# Mutating a nanobody against a Microviridae nonstructural protein

The target was a nonstructural protein from unclassified Microviridae.

Target sequence: MIYKIYSIFDAKVEAYLAPIFLRSHGEAIRSFEGAALDEKSQFHRNAEDYTLFHLGEFDDSTALFQMEMIPVPLAKAHEVLARQASAA

Starting nanobody, numbered sequentially along the chain: QVQLQESGGGLVQAGDSLRLSCTTSGSTFIIYAMGWFRQAPGEEREFGASITRSGITNYADSVKGRFTISRDNAKNTVYLQMNSLKAEDTAVYYCAALRGWGTSKEEDYNYWGQGTQVTVSS

Modelled complex:
Amino acid sequence: MIYKIYSIFDAKVEAYLAPIFLRSHGEAIRSFEGAALDEKSQFHRNAEDYTLFHLGEFDDSTALFQMEMIPVPLAKAHEVLARQASAA
Amino acid sequence: QVQLQESGGGLVQAGDSLRLSCTTSGSTFIIYAMGWFRQAPGEEREFGASITRSGITNYADSVKGRFTISRDNAKNTVYLQMNSLKAEDTAVYYCAALRGWGTSKEEDYNYWGQGTQVTVSS
Repeated sequence: MIYKIYSIFDAKVEAYLAPIFLRSHGEAIRSFEGAALDEKSQFHRNAEDYTLFHLGEFDDSTALFQMEMIPVPLAKAHEVLARQASAA
Repeated sequence: QVQLQESGGGLVQAGDSLRLSCTTSGSTFIIYAMGWFRQAPGEEREFGASITRSGITNYADSVKGRFTISRDNAKNTVYLQMNSLKAEDTAVYYCAALRGWGTSKEEDYNYWGQGTQVTVSS
């Protein structure tokens, strides 16, 4: 099975959070947006600091990784919040 | 495939403590966070507590200060320590696993255990 690899960059700490494995960019964006809209999450409270990235893929049948040359940005938490405010 | 197994439920008296366990098996590397939910008879299932792979915890207001979620990575096990139990804590307790960035929302959790009954008598 092929898993896509994602992480969130924390600009205040200048580091990526531990990576996670999801099936698609759509699933990753939906999960990140849900977290950013959750008022109790760090991604809401410090939304300016967090960006979602795609890092690569992992195939569990071969144990091979296929990584992006550089992390690919997918979404920013503060832009998620800005879109919610506009839609209201 | 991820599988979850709860244990540790039972009948206790108000004021007692109880520790629930949830053991994970299968492709556990895909799990970002674990959570405990509970469902009282005739009610919707509600969030209790969650813990991320890095150890960040979150609690519902109704259990904060009384319940503690923890993990033992060597055993692939997550615990819910429940202290100062009340009759209103009577529910089926479900362990759940999340692949994405966690929230308290039930619909975000990808894998579920069968549940374990906790009954608190007065």

All structures and effects on binding were predicted by computer rather than measured.

## Round 1: p.Ser27Met and p.Gly100Ile

Together, p.Ser27Met in CDR1 and p.Gly100Ile in CDR3 were predicted to destabilize the complex greatly relative to the template, meaning the best design so far, here the starting nanobody. Ser27 had made no steady contact, while Gly100 had grazed target Ile20, Leu22 and Ser31. The variant could not be placed reliably. A branched side chain may have crowded the space beside Gly100, although neither mutation was tested alone.

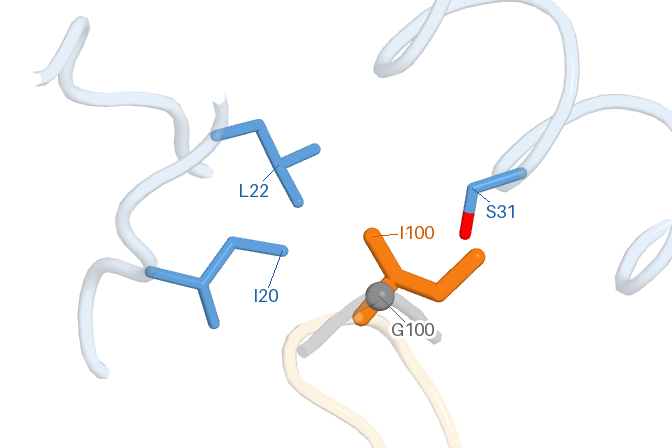
The p.Gly100Ile mutation laid onto the template's pose, with the old residue gray, the new one orange, and target Ile20, Leu22 and Ser31 blue. These views use one predicted model apiece and draw its polar contacts as dashes; a bond that most other predictions lack is treated as absent in the text.

## Round 2: p.Arg53Ala and p.Trp101Phe

The variant carrying p.Arg53Ala in CDR2 and p.Trp101Phe in CDR3 was inferior by the score. Arg53 had lacked a steady partner. Trp101, however, had packed between the target's strands (Tyr6, Ile8, Ile20, Leu22, Leu52) and helices (Ser31, Phe32, Phe43), with a backbone hydrogen bond to Ser31. No dependable pose emerged, but poorer filling of this largely hydrophobic pocket was a plausible cause.

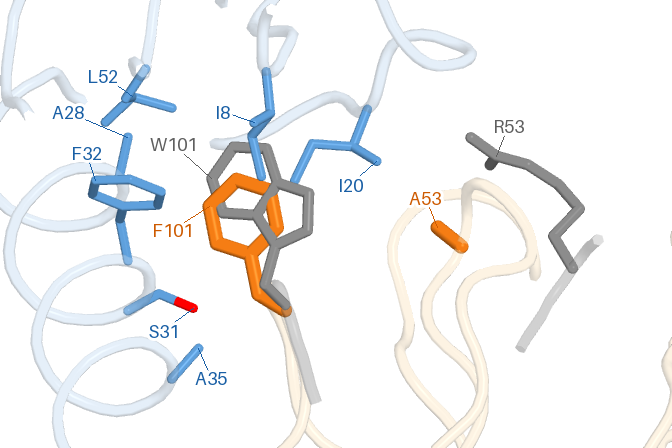
The p.Trp101Phe and p.Arg53Ala mutations, with target residues including Ile8, Ile20 and Phe32.

## Round 3: p.Trp101Phe

On its own, p.Trp101Phe was predicted to destabilize the complex. The binding geometry was again uncertain, so this single mutation sufficed to unsettle the model. Phenylalanine is aromatic, but its ring probably spanned too little of the pocket that the larger indole had occupied.

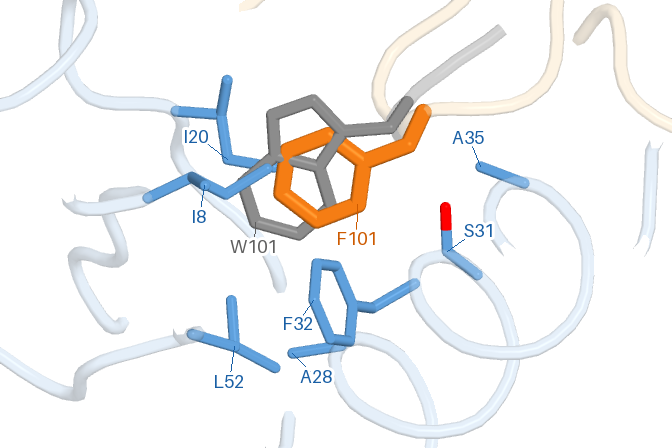
The p.Trp101Phe mutation among target residues including Ile8, Ser31, Phe32 and Leu52.

## Round 4: p.Arg99Asn and p.Thr103Ser

Two CDR3 mutations, p.Arg99Asn and p.Thr103Ser, gave a design far inferior by the score. Arg99 had formed a salt bridge with the target's helical Glu27, despite lying near the like charge of target Arg23. Thr103 had only brushed target Asp38. Short, neutral asparagine cannot make a salt bridge, which may have mattered, though the variant had no trustworthy pose to confirm it.

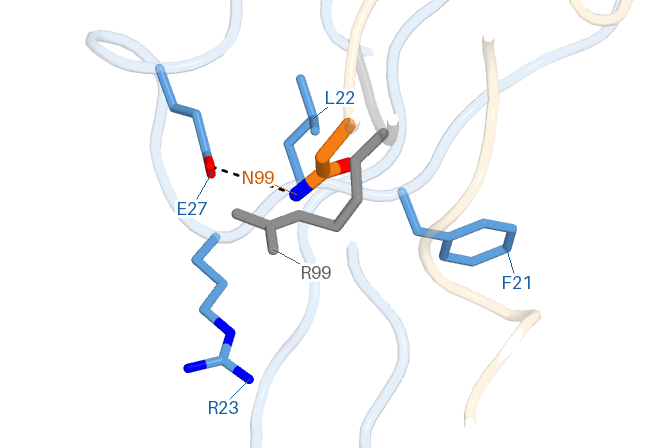
The p.Arg99Asn mutation beside target Phe21, Leu22, Arg23 and Glu27.

## Round 5: p.Tyr32Phe and p.Ser104Gly

Combining p.Tyr32Phe in CDR1 with p.Ser104Gly in CDR3 was predicted to destabilize the complex. The new phenylalanine still rested against target Ile20, but position 104 lost its faint contact with target Asp38, and binder Trp101 lost its packing against target Phe43. Glycine may have loosened CDR3, although the missing tyrosine hydroxyl could also have contributed.

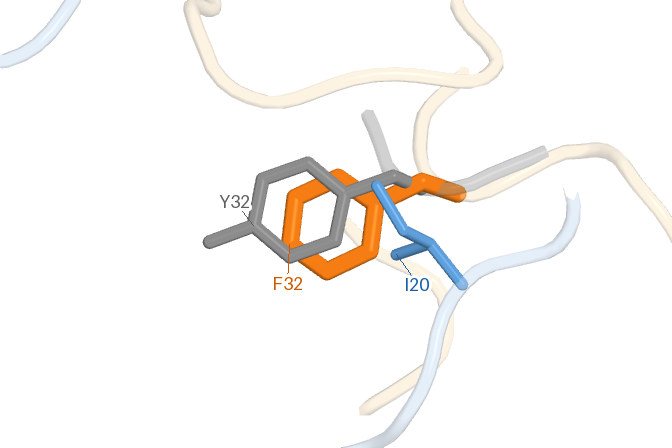
The p.Tyr32Phe mutation next to target Ile20.

## Round 6: p.Gly100Arg

By the score, p.Gly100Arg was inferior to the template. The arginine packed against target Ser31, while binder Trp101 lost its packing there and against target Phe43. Binder Arg99 exchanged its salt bridge with target Glu27 for a hydrogen bond to the backbone of target Phe21. Bulk at position 100 thus appeared to displace useful neighbours, consistent with round 1.

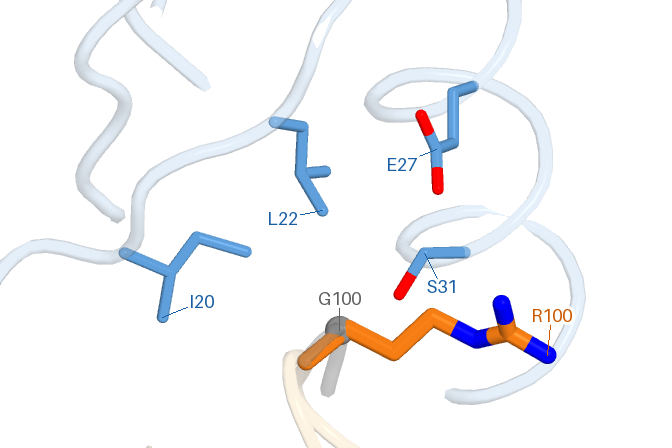
The p.Gly100Arg mutation with target Ile20, Leu22, Glu27 and Ser31.

## Round 7: p.Thr52Ser and p.Trp101Phe

Pairing p.Thr52Ser in CDR2 with p.Trp101Phe was predicted to destabilize the complex severely. The nanobody's placement was unresolved. Thr52 had no steady target contact, so contacts did not explain why this pair fared worse than p.Trp101Phe alone. The threonine may have helped shape CDR2.

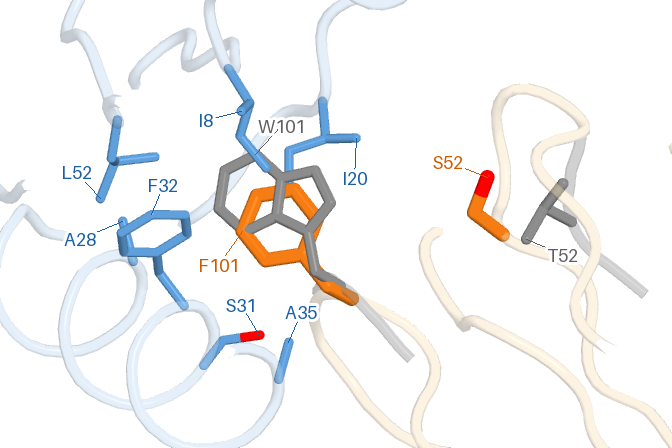
The p.Trp101Phe and p.Thr52Ser mutations, with target residues including Ile20, Ser31 and Phe32.

## Round 8: p.Ile30Pro

The CDR1 mutation p.Ile30Pro proved inferior by the score. Ile30 had leaned against Tyr3 on a target strand, and the variant found no convincing orientation. Proline restricts the backbone and offers less hydrophobic reach, either of which could have disturbed this contact.

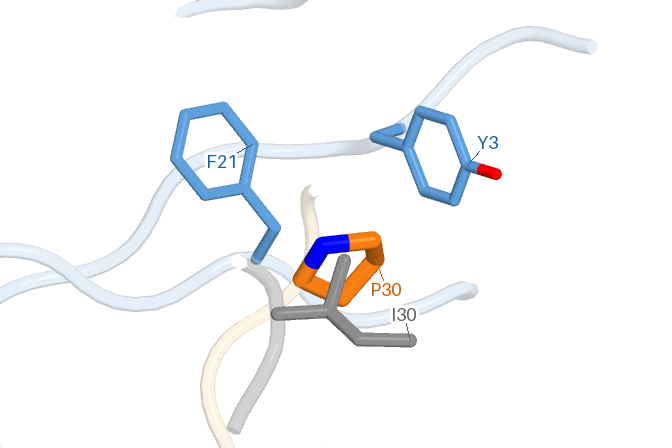
The p.Ile30Pro mutation near target Tyr3 and Phe21.

## Round 9: p.Thr28Ile and p.Trp101Phe

With p.Thr28Ile in CDR1 and p.Trp101Phe, the design was inferior by the score. Thr28 had not steadily engaged the target, and the new pose was doubtful. Extra hydrophobic surface at position 28 apparently could not compensate for the smaller ring at 101.

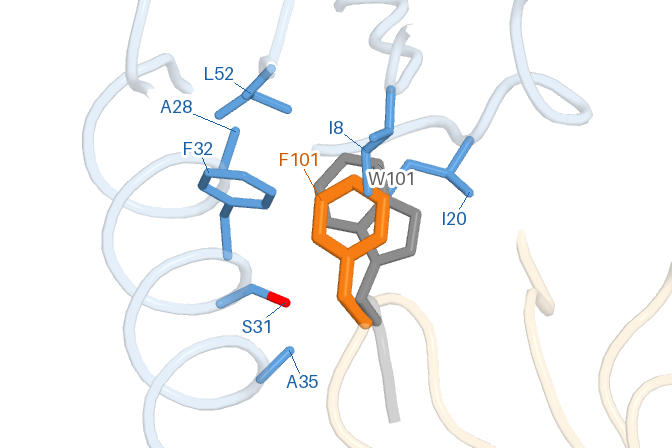
The p.Trp101Phe mutation with target residues including Ile8, Ala28, Phe32 and Ala35.

## Round 10: p.Arg99Met and p.Trp101Tyr

A large destabilization was predicted for p.Arg99Met with p.Trp101Tyr. Methionine removed the charge that had paired with target Glu27, and tyrosine offered the hydrophobic pocket a smaller ring bearing a polar hydroxyl. Either could have been costly, but their effects were not separated and the modelled arrangement was unreliable.

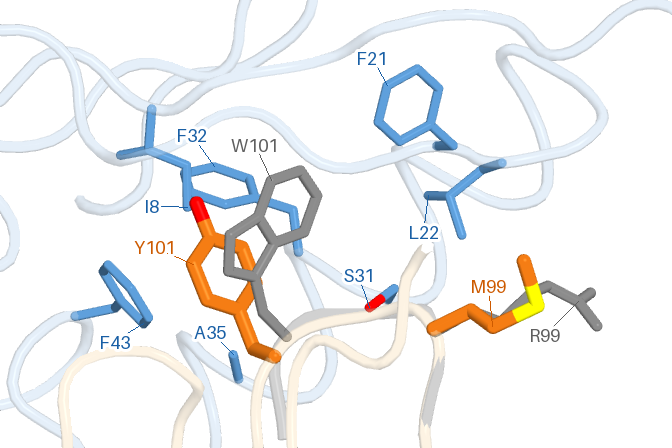
The p.Trp101Tyr and p.Arg99Met mutations laid onto the template's pose, with target residues including Ile8, Leu22, Phe32 and Phe43.

## Round 11: p.Ile30Arg and p.Tyr32Arg

Introducing p.Ile30Arg and p.Tyr32Arg into CDR1 was predicted to destabilize the complex. The original residues had packed against target Tyr3 and Ile20, respectively, and the new contacts could not be established. Two positive charges probably suited this hydrophobic strand surface poorly, especially with target Arg23 nearby.

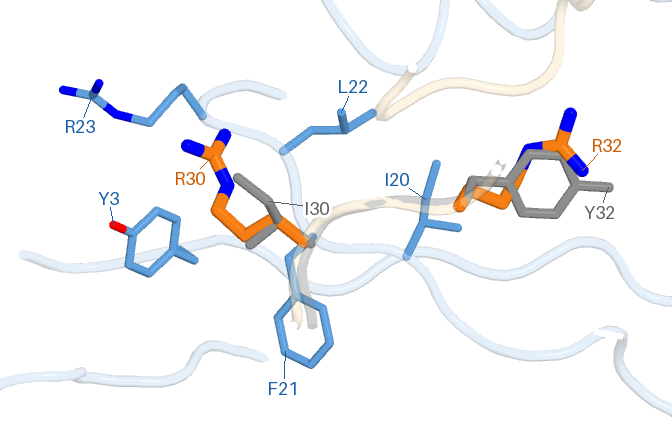
The p.Ile30Arg and p.Tyr32Arg mutations with target Tyr3, Ile20, Phe21, Leu22 and Arg23.

## Round 12: p.Thr103Val

The p.Thr103Val variant was about level with the template by the score. Threonine had skimmed target Asp38, whereas the similarly shaped, nonpolar valine packed against target Ser41. Binder Phe47 and Arg99 also gained contacts with target Lys40 and Leu22, respectively. These additions brought no clear advantage, and the starting nanobody remained the template.

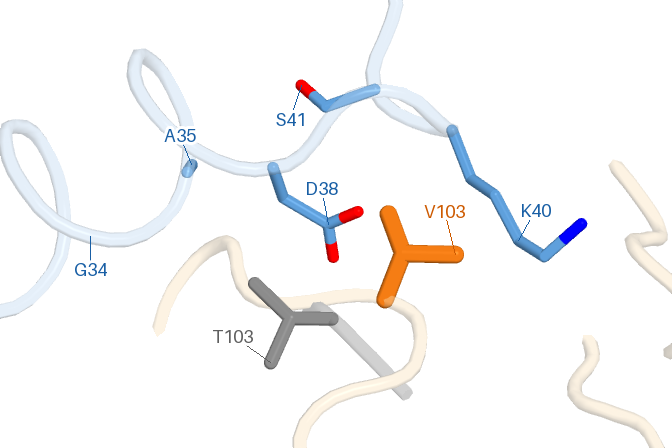
The p.Thr103Val mutation near target residues including Asp38, Lys40 and Ser41.

## Round 13: p.Ser54Asp and p.Gly102Glu

Together, p.Ser54Asp in CDR2 and p.Gly102Glu in CDR3 were predicted to stabilize the complex greatly. Neither position had previously held a steady contact. Asp54 now packed against target loop residues Leu17 and Ala18 and hydrogen-bonded to the Ala18 backbone, a role well suited to a short carboxylate side chain. Nearby, binder Arg53 reached target Ala18, and binder Ile56 reached target Gln42.

Glu102 lay against the target's helical Gly34 and Ala35, and also against its like-charged Asp38. The broader interface presumably outweighed that repulsion, though neither mutation could be credited alone. Both entered the template.

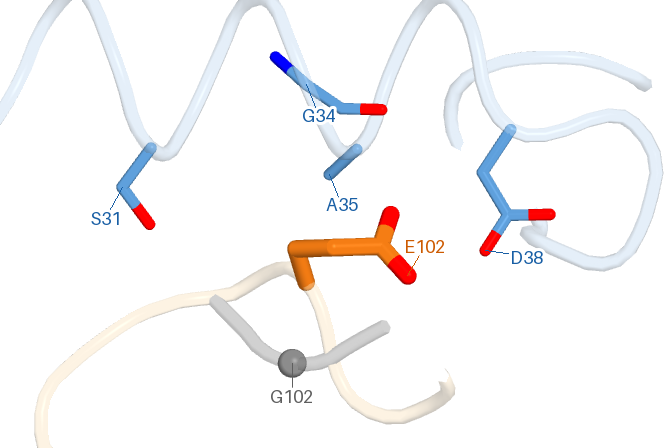
The p.Gly102Glu mutation with target Ser31, Gly34, Ala35 and Asp38.

## Round 14: p.Trp101Phe and p.Glu102Leu

Against the new template, p.Trp101Phe with p.Glu102Leu was far inferior by the score. Phe101 kept the backbone hydrogen bond and part of the pocket, but no longer packed against target Tyr6, Leu22, Ala28 or Phe43, supporting the inference that its ring was too small. Leu102 only grazed target Ala35, Ser41 and Phe43, so the loss of glutamate's packing may have added to the cost.

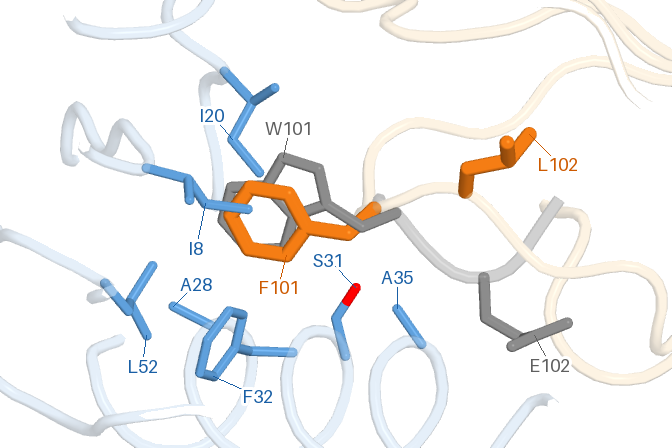
The p.Trp101Phe and p.Glu102Leu mutations, with target residues including Ile8, Ser31, Phe32 and Ala35.

## Round 15: p.Asp108Ala and p.Asn110Asp

The CDR3 pair p.Asp108Ala and p.Asn110Asp was predicted to destabilize the complex strongly. Neither original residue had steadily touched the target, and the variant could not be positioned with confidence. Direct contacts did not explain the result, although moving a negative charge might have altered the loop's conformation.

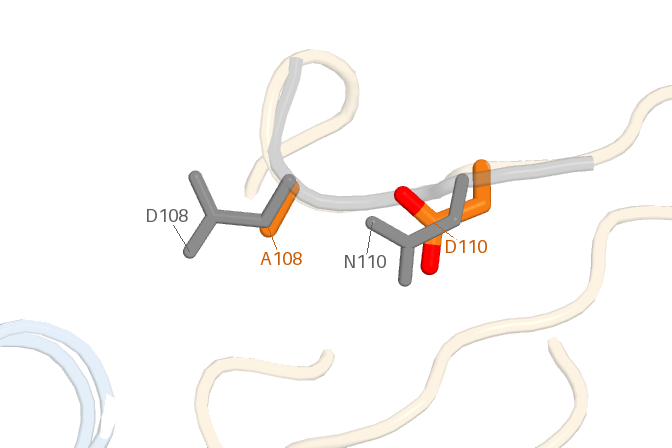
The p.Asp108Ala and p.Asn110Asp mutations, with no target residue close enough to draw.

## Round 16: p.Phe29Glu and p.Asp54Ala

Applying p.Phe29Glu in CDR1 and p.Asp54Ala in CDR2 left the design far inferior by the score. Phe29 had nestled against the target's aromatic strand residues Tyr3, Phe21 and Phe58, an unlikely home for a carboxylate. Alanine, meanwhile, lacked a side chain able to hydrogen-bond to target Ala18. Both patches may have suffered, but no reliable structure showed how.

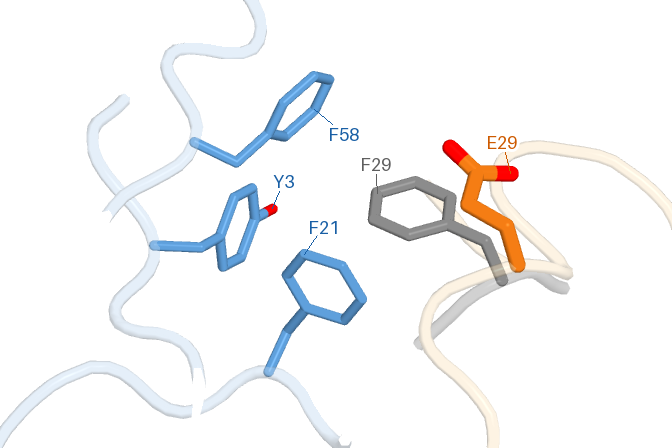
The p.Phe29Glu mutation beside target Tyr3, Phe21 and Phe58.

## Round 17: p.Met34Thr and p.Asn110Asp

The variant carrying p.Met34Thr in CDR1 and p.Asn110Asp in CDR3 was superior by the score. Neither position contacted the target steadily, before or after, so the effect seemed indirect. Binder framework residue Asp61 gained a salt bridge with target Lys40, and binder Arg99 packed against target Leu22. Target Asp38 lost its hydrogen bond with binder Ser104 and its contact with binder Glu102, the latter probably easing charge repulsion. Both mutations were carried forward.

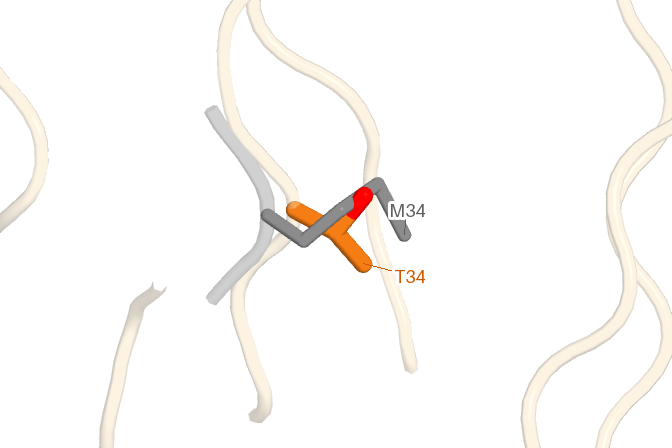
The p.Met34Thr mutation, with no target residue near enough to show.

## Round 18: p.Asp108Ala

Added to this template, p.Asp108Ala was predicted to stabilize the complex, and it was retained. Neither aspartate nor alanine made a steady target contact, and new packing between binder Glu102 and target Ser31 offered at most a partial explanation. This design differed from the far inferior variant of round 15 only in having Thr34. The effect of the mutations at 108 and 110 therefore appeared to depend on position 34, perhaps through packing within the nanobody.

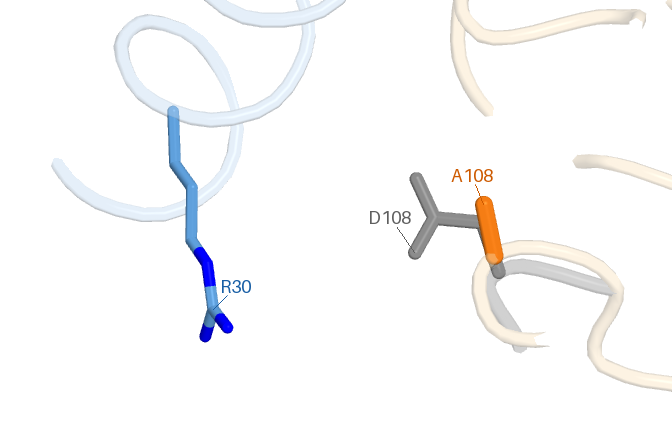
The p.Asp108Ala mutation with target Arg30.

## Round 19: p.Tyr32His and p.Arg99Ser

Combining p.Tyr32His with p.Arg99Ser was predicted to destabilize the complex. Histidine preserved the packing against target Ile20. Ser99 only brushed target Ile20, Phe21 and Leu22, and the salt bridge with target Glu27 disappeared. Arginine's reach and charge were probably worth more than relief from repulsion by target Arg23, although histidine may have shared responsibility.

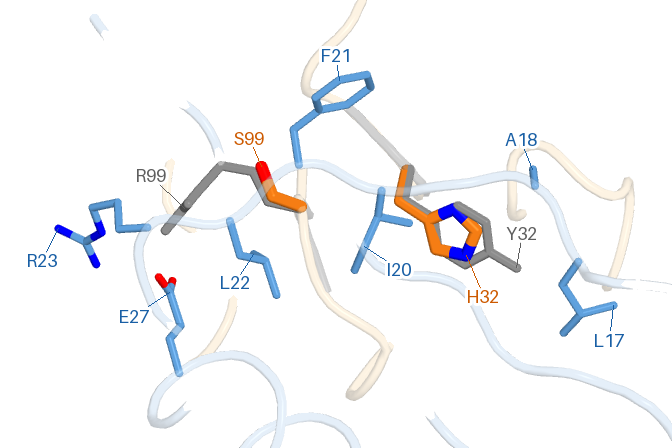
The p.Arg99Ser and p.Tyr32His mutations, with target residues including Ile20, Leu22, Arg23 and Glu27.

## The resulting design

The best design came from round 18 and was far superior to the starting nanobody by the score, with a confidently modelled interface. It carried p.Met34Thr, p.Ser54Asp, p.Gly102Glu, p.Asp108Ala and p.Asn110Asp.

Final sequence: QVQLQESGGGLVQAGDSLRLSCTTSGSTFIIYATGWFRQAPGEEREFGASITRDGITNYADSVKGRFTISRDNAKNTVYLQMNSLKAEDTAVYYCAALRGWETSKEEAYDYWGQGTQVTVSS

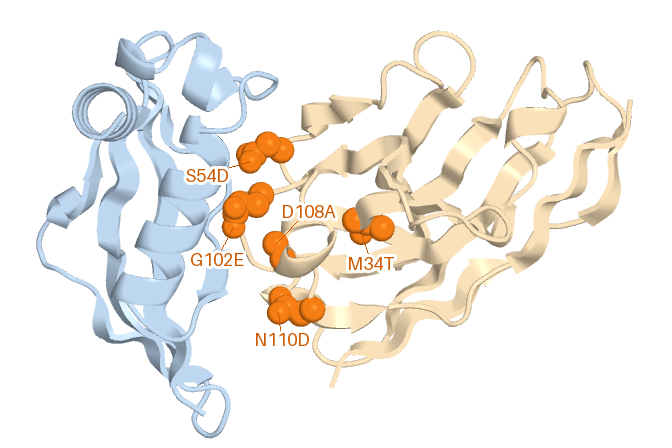
The whole final complex, with the target pale blue, the binder pale orange and the side chains that differ from the start as orange spheres.

## What the target wanted from a binder

The predictions favored tryptophan at binder position 101, filling the hydrophobic pocket between the target's strands and helices. Beside it, they favored a compact Gly100 and a long, positive Arg99 reaching target Glu27. In CDR1, aromatic or hydrophobic side chains at 29, 30 and 32 suited the strand surface formed by target Tyr3, Ile20, Phe21 and Phe58.

The largest predicted gain came from binder Asp54 and Glu102 together, which extended the interface to the target's Ala18 loop and the helix around its Ala35. Away from the interface, binder Thr34, Ala108 and Asp110 were favored as a set, in a design whose Asp61 paired with target Lys40.

The predictions argued against smaller rings at binder position 101, bulk at 100 and proline at 30. Paired mutations also suggested avoiding neutral residues at 99, charges on the CDR1 contact face, and Ala108 with Asp110 while Met34 remained.